Mutating a minibinder against superoxide dismutase

The target was superoxide dismutase: MREIITLIEEKSSPQDIEIIPLNFEDKDVSPVLSKDTLNLHYGKLAHGYADRYNKGEGDKDFNYAGVFLHNLLFTQFREVRNTNKPNGPMLGFIKKHFGNYDNMKDKFEEEAMKLQGSNWIYLAHDGSIKTIKNHDVRNDILLLIDWWEHAWLLDYGSDKKKYLKEQWKIINWNVINTRWGKSL

The starting binder was: GLQEIIEKLKYILEELKKVKEEKNKDFEELEEIAKELREAENVSAEEVEEIIEALDVSISEVDILKMKVFLVIHRLSKLKKRLEEEEGGGGSQ

Predicted starting complex, target first:
Amino acid sequence: MREIITLIEEKSSPQDIEIIPLNFEDKDVSPVLSKDTLNLHYGKLAHGYADRYNKGEGDKDFNYAGVFLHNLLFTQFREVRNTNKPNGPMLGFIKKHFGNYDNMKDKFEEEAMKLQGSNWIYLAHDGSIKTIKNHDVRNDILLLIDWWEHAWLLDYGSDKKKYLKEQWKIINWNVINTRWGKSL
Amino acid sequence: GLQEIIEKLKYILEELKKVKEEKNKDFEELEEIAKELREAENVSAEEVEEIIEALDVSISEVDILKMKVFLVIHRLSKLKKRLEEEEGGGGSQ
């Protein structure tokens, strides 16, 4: 018991949780995500979860999960390019569970459009499409899409379907393959 | 009970050891790529693209290790909260 408490104290002492720096510039993901959306979503909202958690403000578990999910979200993006398509092990995975990439996208979009309220939607390690209400920590996330209003309102208005169709253009499949191979 | 908590702690500590080992391997891979870049005299556009993709994979491997640490800290925080409740607040009758 004393050794456990000492380990916990060493890990939490001077350590703040952080939002991982972007590996791209705003122009790299435009027009899928505007500069204004990145400033709000990444710059203010995502960092806000970390700030509140580090200050001990609000719901600690909610803010921690907010940081966790936004770190997964933004680290899976890269610049728009023609090669942002499934590759490596995820080709076999997608064929097994969906037949092809277009079928996976169609199923994912169908499930997303059924959601109401503040949610995340994700491709799970077992091939299923799962959802997270508000924020929560999960250990089986491969590909994550933010379905909260703050993710799509500025750039897409009420057109959530267009928001989701554009998201596929900036997915870094090297990240998705790494999540598959190393598992959380 | 107490035995169950001890078993959860042992599992969490083994997770930490695995994360540390994976981090060291990923850091060694990044250093090897950096060494190769410093020693190159001439590269083609195709070779540059291959190096970019290798670095992108290495970066994603570092990022997932950060997410694993987040999960470990989360589990430890929940365990700490449970232990504190059993010692002072949560176990009071």

All structures and binding effects described here were computed, not measured.

In the first mutant, tyrosine in place of the binder's Asp56 and asparagine in place of His74 rendered it less sticky in the predictions. On the binder's second helix, Asp56 had formed a salt bridge with target Arg78 and hydrogen bonds with target Asn172 and Asn174, while His74 had rested against target Val137. The mutant could not be placed reliably, and the starting design stayed.

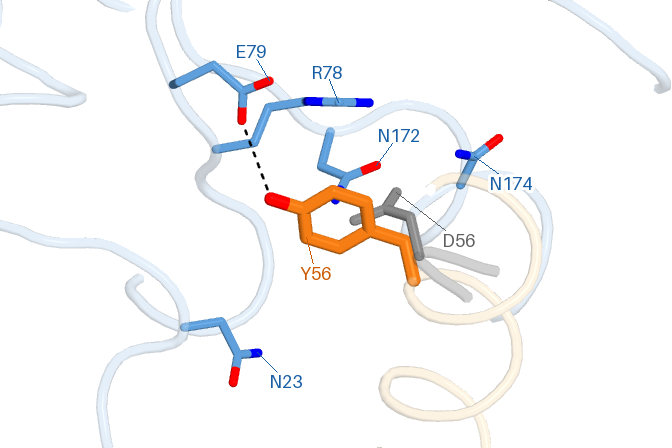
Tyrosine in place of binder Asp56 near target Arg78, Asn172 and Asn174, with the old side chain gray, the new one orange and target residues blue. Throughout, dashed lines are the polar contacts of just the one model drawn; only those that persist from model to model count as bonds in the text.

When it came to methionine in place of binder Phe70 and tyrosine in place of His74, predicted binding got better. Methionine kept phenylalanine's contacts with target Tyr64, Val67 and Phe68, though not Ile17. Tyrosine reached target Tyr64 as well as Val137, plausibly through its larger ring, and binder Lys78 gained a salt bridge with target Asp61. Both mutations were carried forward, their contributions unresolved.

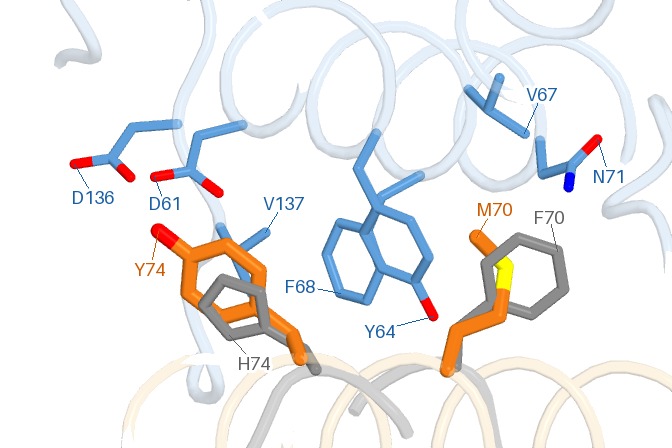
Methionine and tyrosine in place of binder Phe70 and His74, near target Tyr64, Phe68 and Val137.

The mutant with glutamate in place of binder Asp63 was predicted to keep roughly the affinity of the best design so far. The longer acid still touched target Thr75 and added a hydrogen bond to target Asn23. That bond brought no evident benefit, and aspartate stayed.

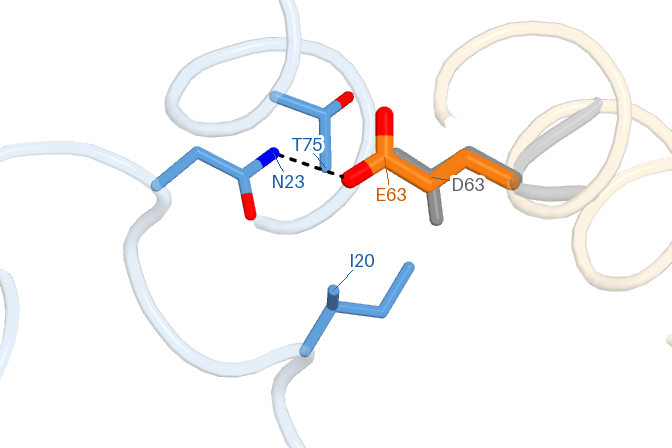
Glutamate in place of binder Asp63, near target Asn23 and Thr75.

Glutamine in place of binder Asp56 with tyrosine in place of Met67 was, in short, far worse in the predictions. No dependable binding arrangement emerged. Glutamine lacked the charge to pair with target Arg78, and tyrosine may have been too bulky where methionine had nestled against target Phe68, Asn71 and Leu72. Either could have been responsible, and neither was kept.

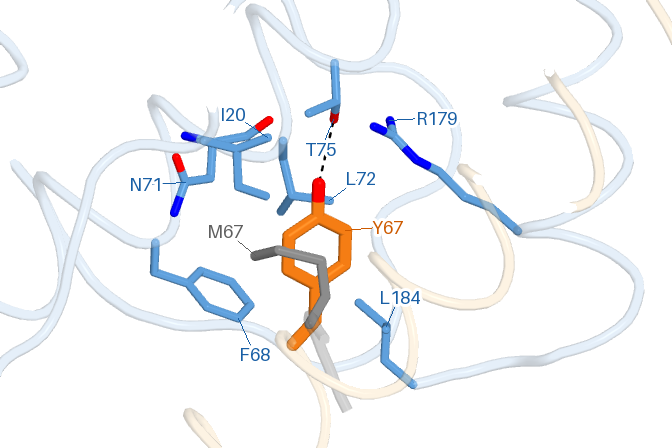
Tyrosine in place of binder Met67, near target Phe68, Asn71 and Leu72.

With leucine in place of Met70, the binder was predicted to grip the target far worse. Leucine kept the backbone hydrogen bond to target Tyr64 and touched target Ile17, but gave up the packing against Tyr64, Val67 and Phe68. Neighboring binder residues lost contacts too. Methionine and phenylalanine both reach farther than leucine, so length may have mattered as well as hydrophobicity. Methionine stayed.

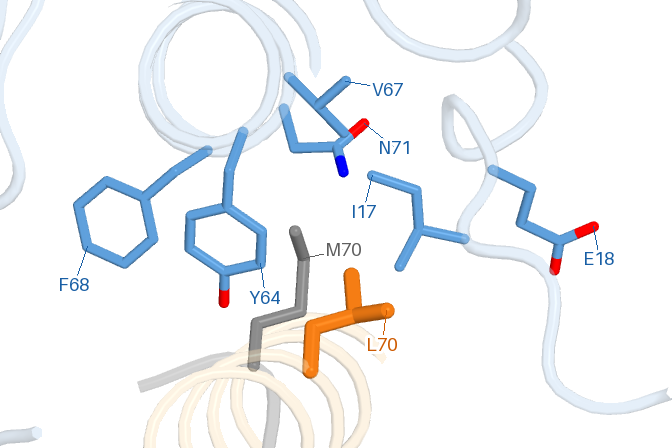
Leucine in place of binder Met70, near target Ile17, Tyr64, Val67 and Phe68.

Judged against the best design so far, phenylalanine in place of binder Leu83 and serine in place of Glu84 made little difference to predicted binding. These positions, late in the second helix, had no lasting contact with the target before or after, and the mutations were set aside.

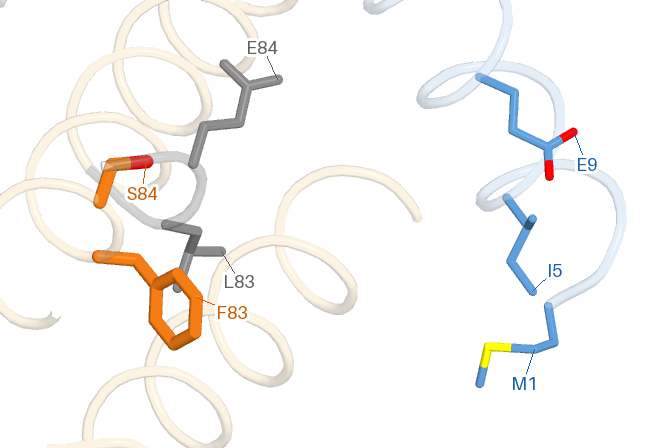
Phenylalanine and serine in place of binder Leu83 and Glu84, with target Met1, Ile5 and Glu9.

Tyrosine in place of Ser60 made the modelled binder less sticky. Serine had sat against target Val175 and Thr178. Tyrosine kept those contacts and added target Asn172 and Asn174, but binder Glu49 lost its salt bridge to target Arg81, and binder Glu53 those to Arg78 and Arg81. The large ring may have disturbed a close fit, and serine was retained.

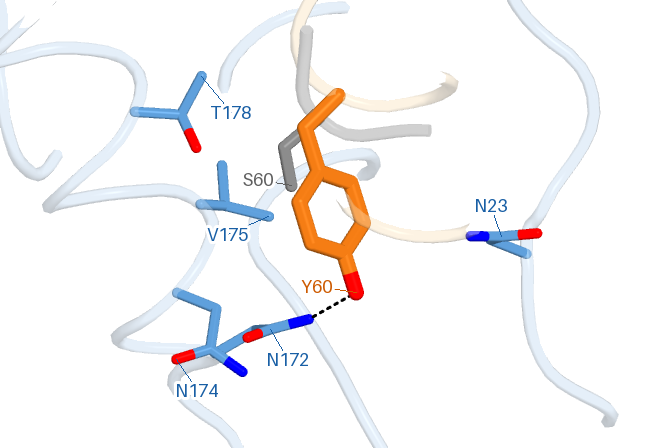
Tyrosine in place of binder Ser60, near target Asn172, Asn174, Val175 and Thr178.

As for arginine in place of binder Leu71, predicted binding improved. Leucine had touched target Asn139 and Leu184, whereas arginine hydrogen-bonded to the backbone of Leu184. That residue ends the target chain, so a positive side chain may have suited its surroundings. Binder Met70 gained contacts with target Ile17, Glu18 and Ile20. Binder Glu53 again lost its salt bridges, suggesting that their loss alone need not be costly. Arginine was carried forward.

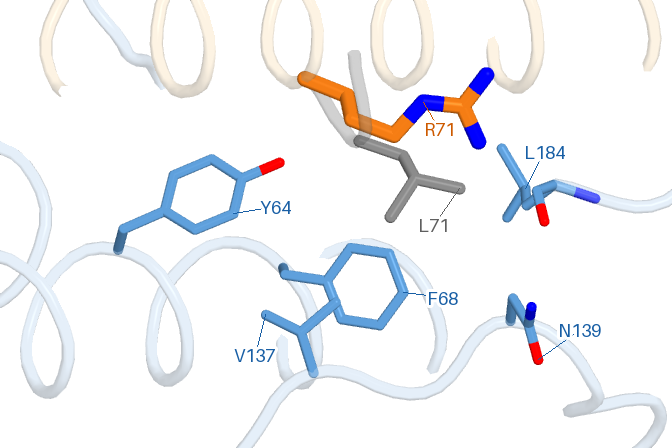
Arginine in place of binder Leu71, near target Asn139 and Leu184.

The mutant with glutamate in place of binder Ile64 was expected to lose affinity. Isoleucine had lain against target Thr178, Arg179 and Leu184. Glutamate touched target Arg179 and Lys182 without forming salt bridges, and the binder shifted. Despite the positive charges nearby, this spot seemed to prefer a hydrophobic side chain, and isoleucine stayed.

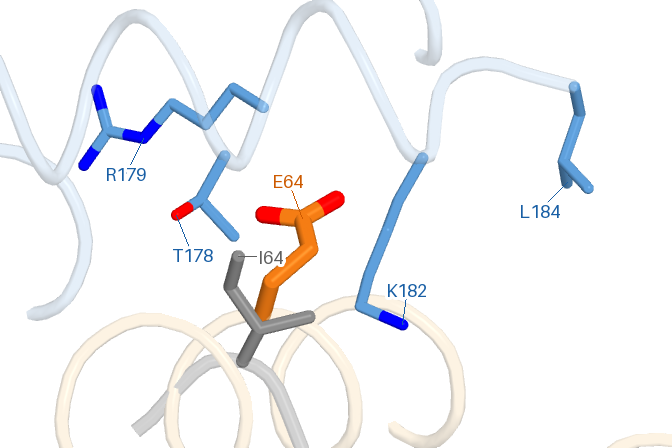
Glutamate in place of binder Ile64, near target Thr178, Arg179, Lys182 and Leu184.

Tyrosine in place of binder Leu2 with aspartate in place of Glu87 was, in a word, neutral for predicted binding. Leu2 had touched target Met1, and Glu87 had only grazed target Met1, Arg2 and Ile5. Neither replacement held a contact, suggesting that these peripheral interactions mattered little. Neither was adopted.

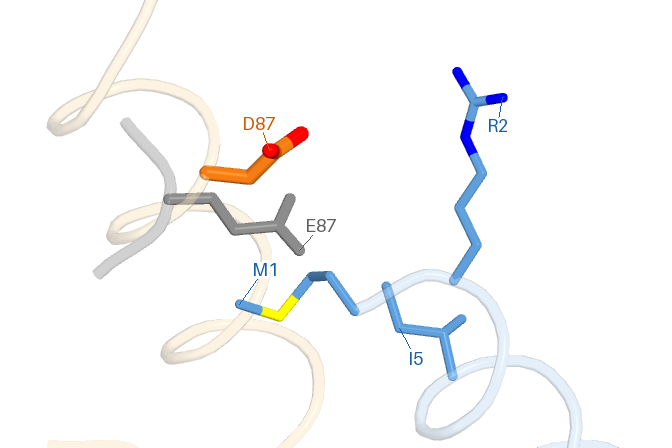
Aspartate in place of binder Glu87, with target Met1, Arg2 and Ile5.

With serine in place of Asp56 and valine in place of Lys68, the binder's computed grip was far worse, and its position became uncertain. Lys68 had only brushed target Ser183 and Leu184, while Asp56 had bonded to target Arg78, Asn172 and Asn174. Every mutant lacking Asp56 had fared poorly, which pointed to its carboxylate, although each carried a second mutation. This pair was dropped.

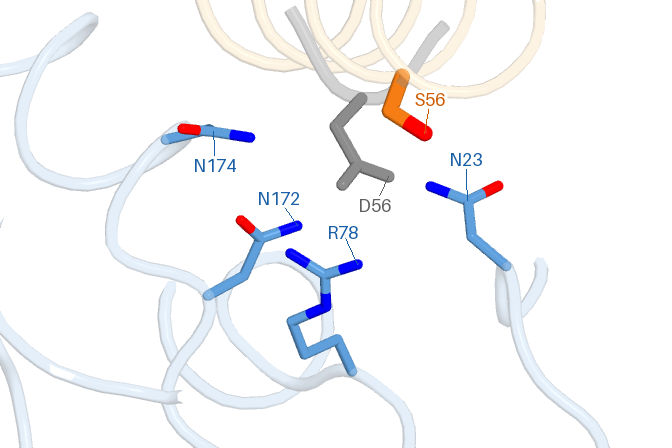
Serine in place of binder Asp56, near target Arg78, Asn172 and Asn174.

Against the best design so far, lysine in place of binder Tyr74 and threonine in place of Lys78 conferred greatly diminished predicted binding, with no trustworthy placement. Tyr74 had lain against target Tyr53, Asp61 and Tyr64 and hydrogen-bonded to Asp61, which binder Lys78 only skimmed. Losing the ring was the likelier cause, though this was not isolated. Both mutations were discarded.

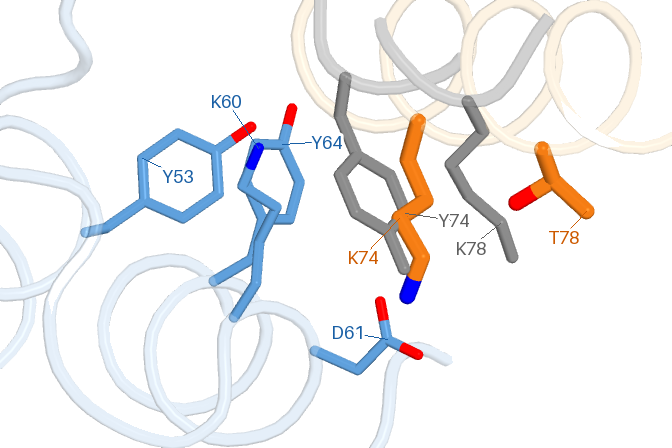
Lysine and threonine in place of binder Tyr74 and Lys78, near target Tyr53, Asp61 and Tyr64.

Arginine in place of Lys20 and isoleucine in place of Met67 rendered the binder stickier in the predictions. On its first helix, Lys20 had made no lasting contact, but arginine touched target Ile20 and hydrogen-bonded to target Asn23 and the backbone of Pro21. Isoleucine kept methionine's contacts with target Asn71 and Leu72, trading Leu184 for the hydrophobic Ile20 and Phe68. The binder also shifted, so the credit could not be divided. Both were carried forward.

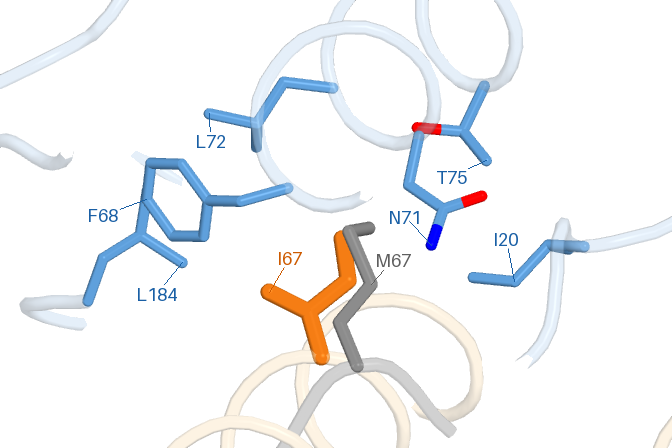
Isoleucine in place of binder Met67, near target Ile20, Phe68, Asn71 and Leu72.

When it came to glutamine in place of binder Glu31 and asparagine in place of Gln93, predicted binding got better. Glu31, on the first helix, had paired with target Arg81 but sat close to the like-charged target Glu79, which neutral glutamine merely grazed. Relief of that repulsion may have outweighed the lost salt bridge. Binder position 93 made no lasting contact either way. Both mutations were kept.

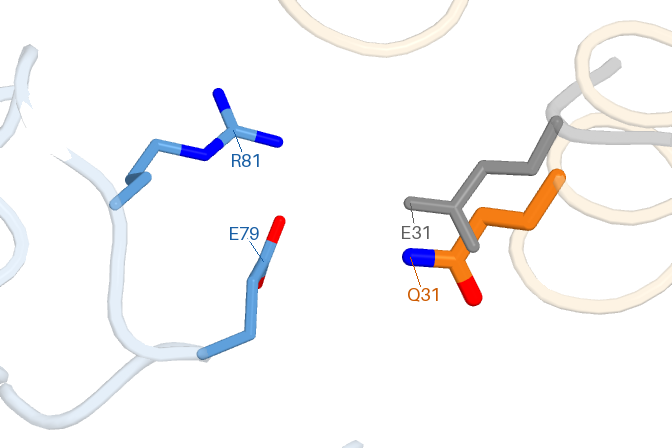
Glutamine in place of binder Glu31, near target Glu79 and Arg81.

The mutant with methionine in place of both binder Lys66 and Ile73 was predicted to hold about the same affinity. Met66 still touched target Ile20 but lost the salt bridge with target Glu18, which binder Lys17 took up, perhaps compensating. Met73 only brushed target Asp16, where isoleucine had rested. Neither was adopted.

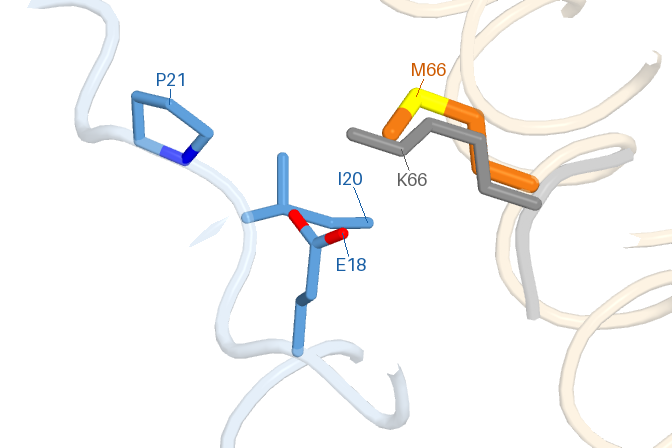
Methionine in place of binder Lys66, near target Glu18 and Ile20.

The best design overall carried Arg20, Gln31, Ile67, Met70, Arg71, Tyr74 and Asn93. It had a confidently modelled interface and was predicted to bind far better than the start.

Its sequence was: GLQEIIEKLKYILEELKKVREEKNKDFEELQEIAKELREAENVSAEEVEEIIEALDVSISEVDILKIKVMRVIYRLSKLKKRLEEEEGGGGSN

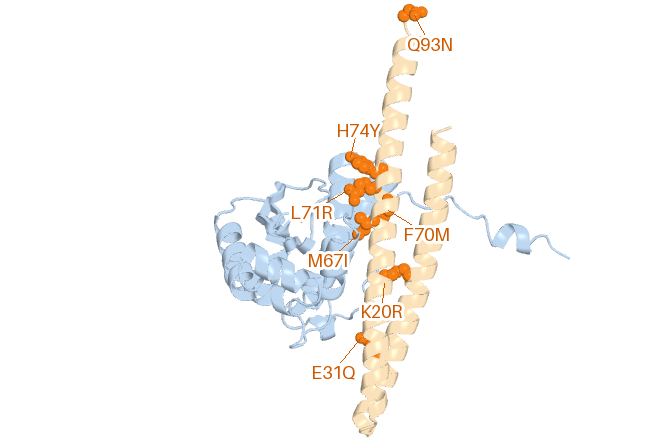
The final complex, with the target pale blue, the binder pale orange and side chains that differ from the start as orange spheres.

The predictions favored an interface carried by the binder's second helix, with aspartate at 56 facing target Arg78, Asn172 and Asn174, a small residue at 60, and hydrophobic side chains at 64, 67 and 70. Tyrosine suited binder position 74, beside target Tyr53, Asp61 and Tyr64. Arginine was favored at 71, although it held no steady contact in the final model. With less certainty, the first helix benefited from arginine at 20 and a neutral residue at 31.

The predictions argued against tyrosine at binder position 60, glutamate at 64 and leucine at 70. On the evidence of paired mutations only, they also discouraged removing the binder's Asp56 or Tyr74, or putting tyrosine at 67.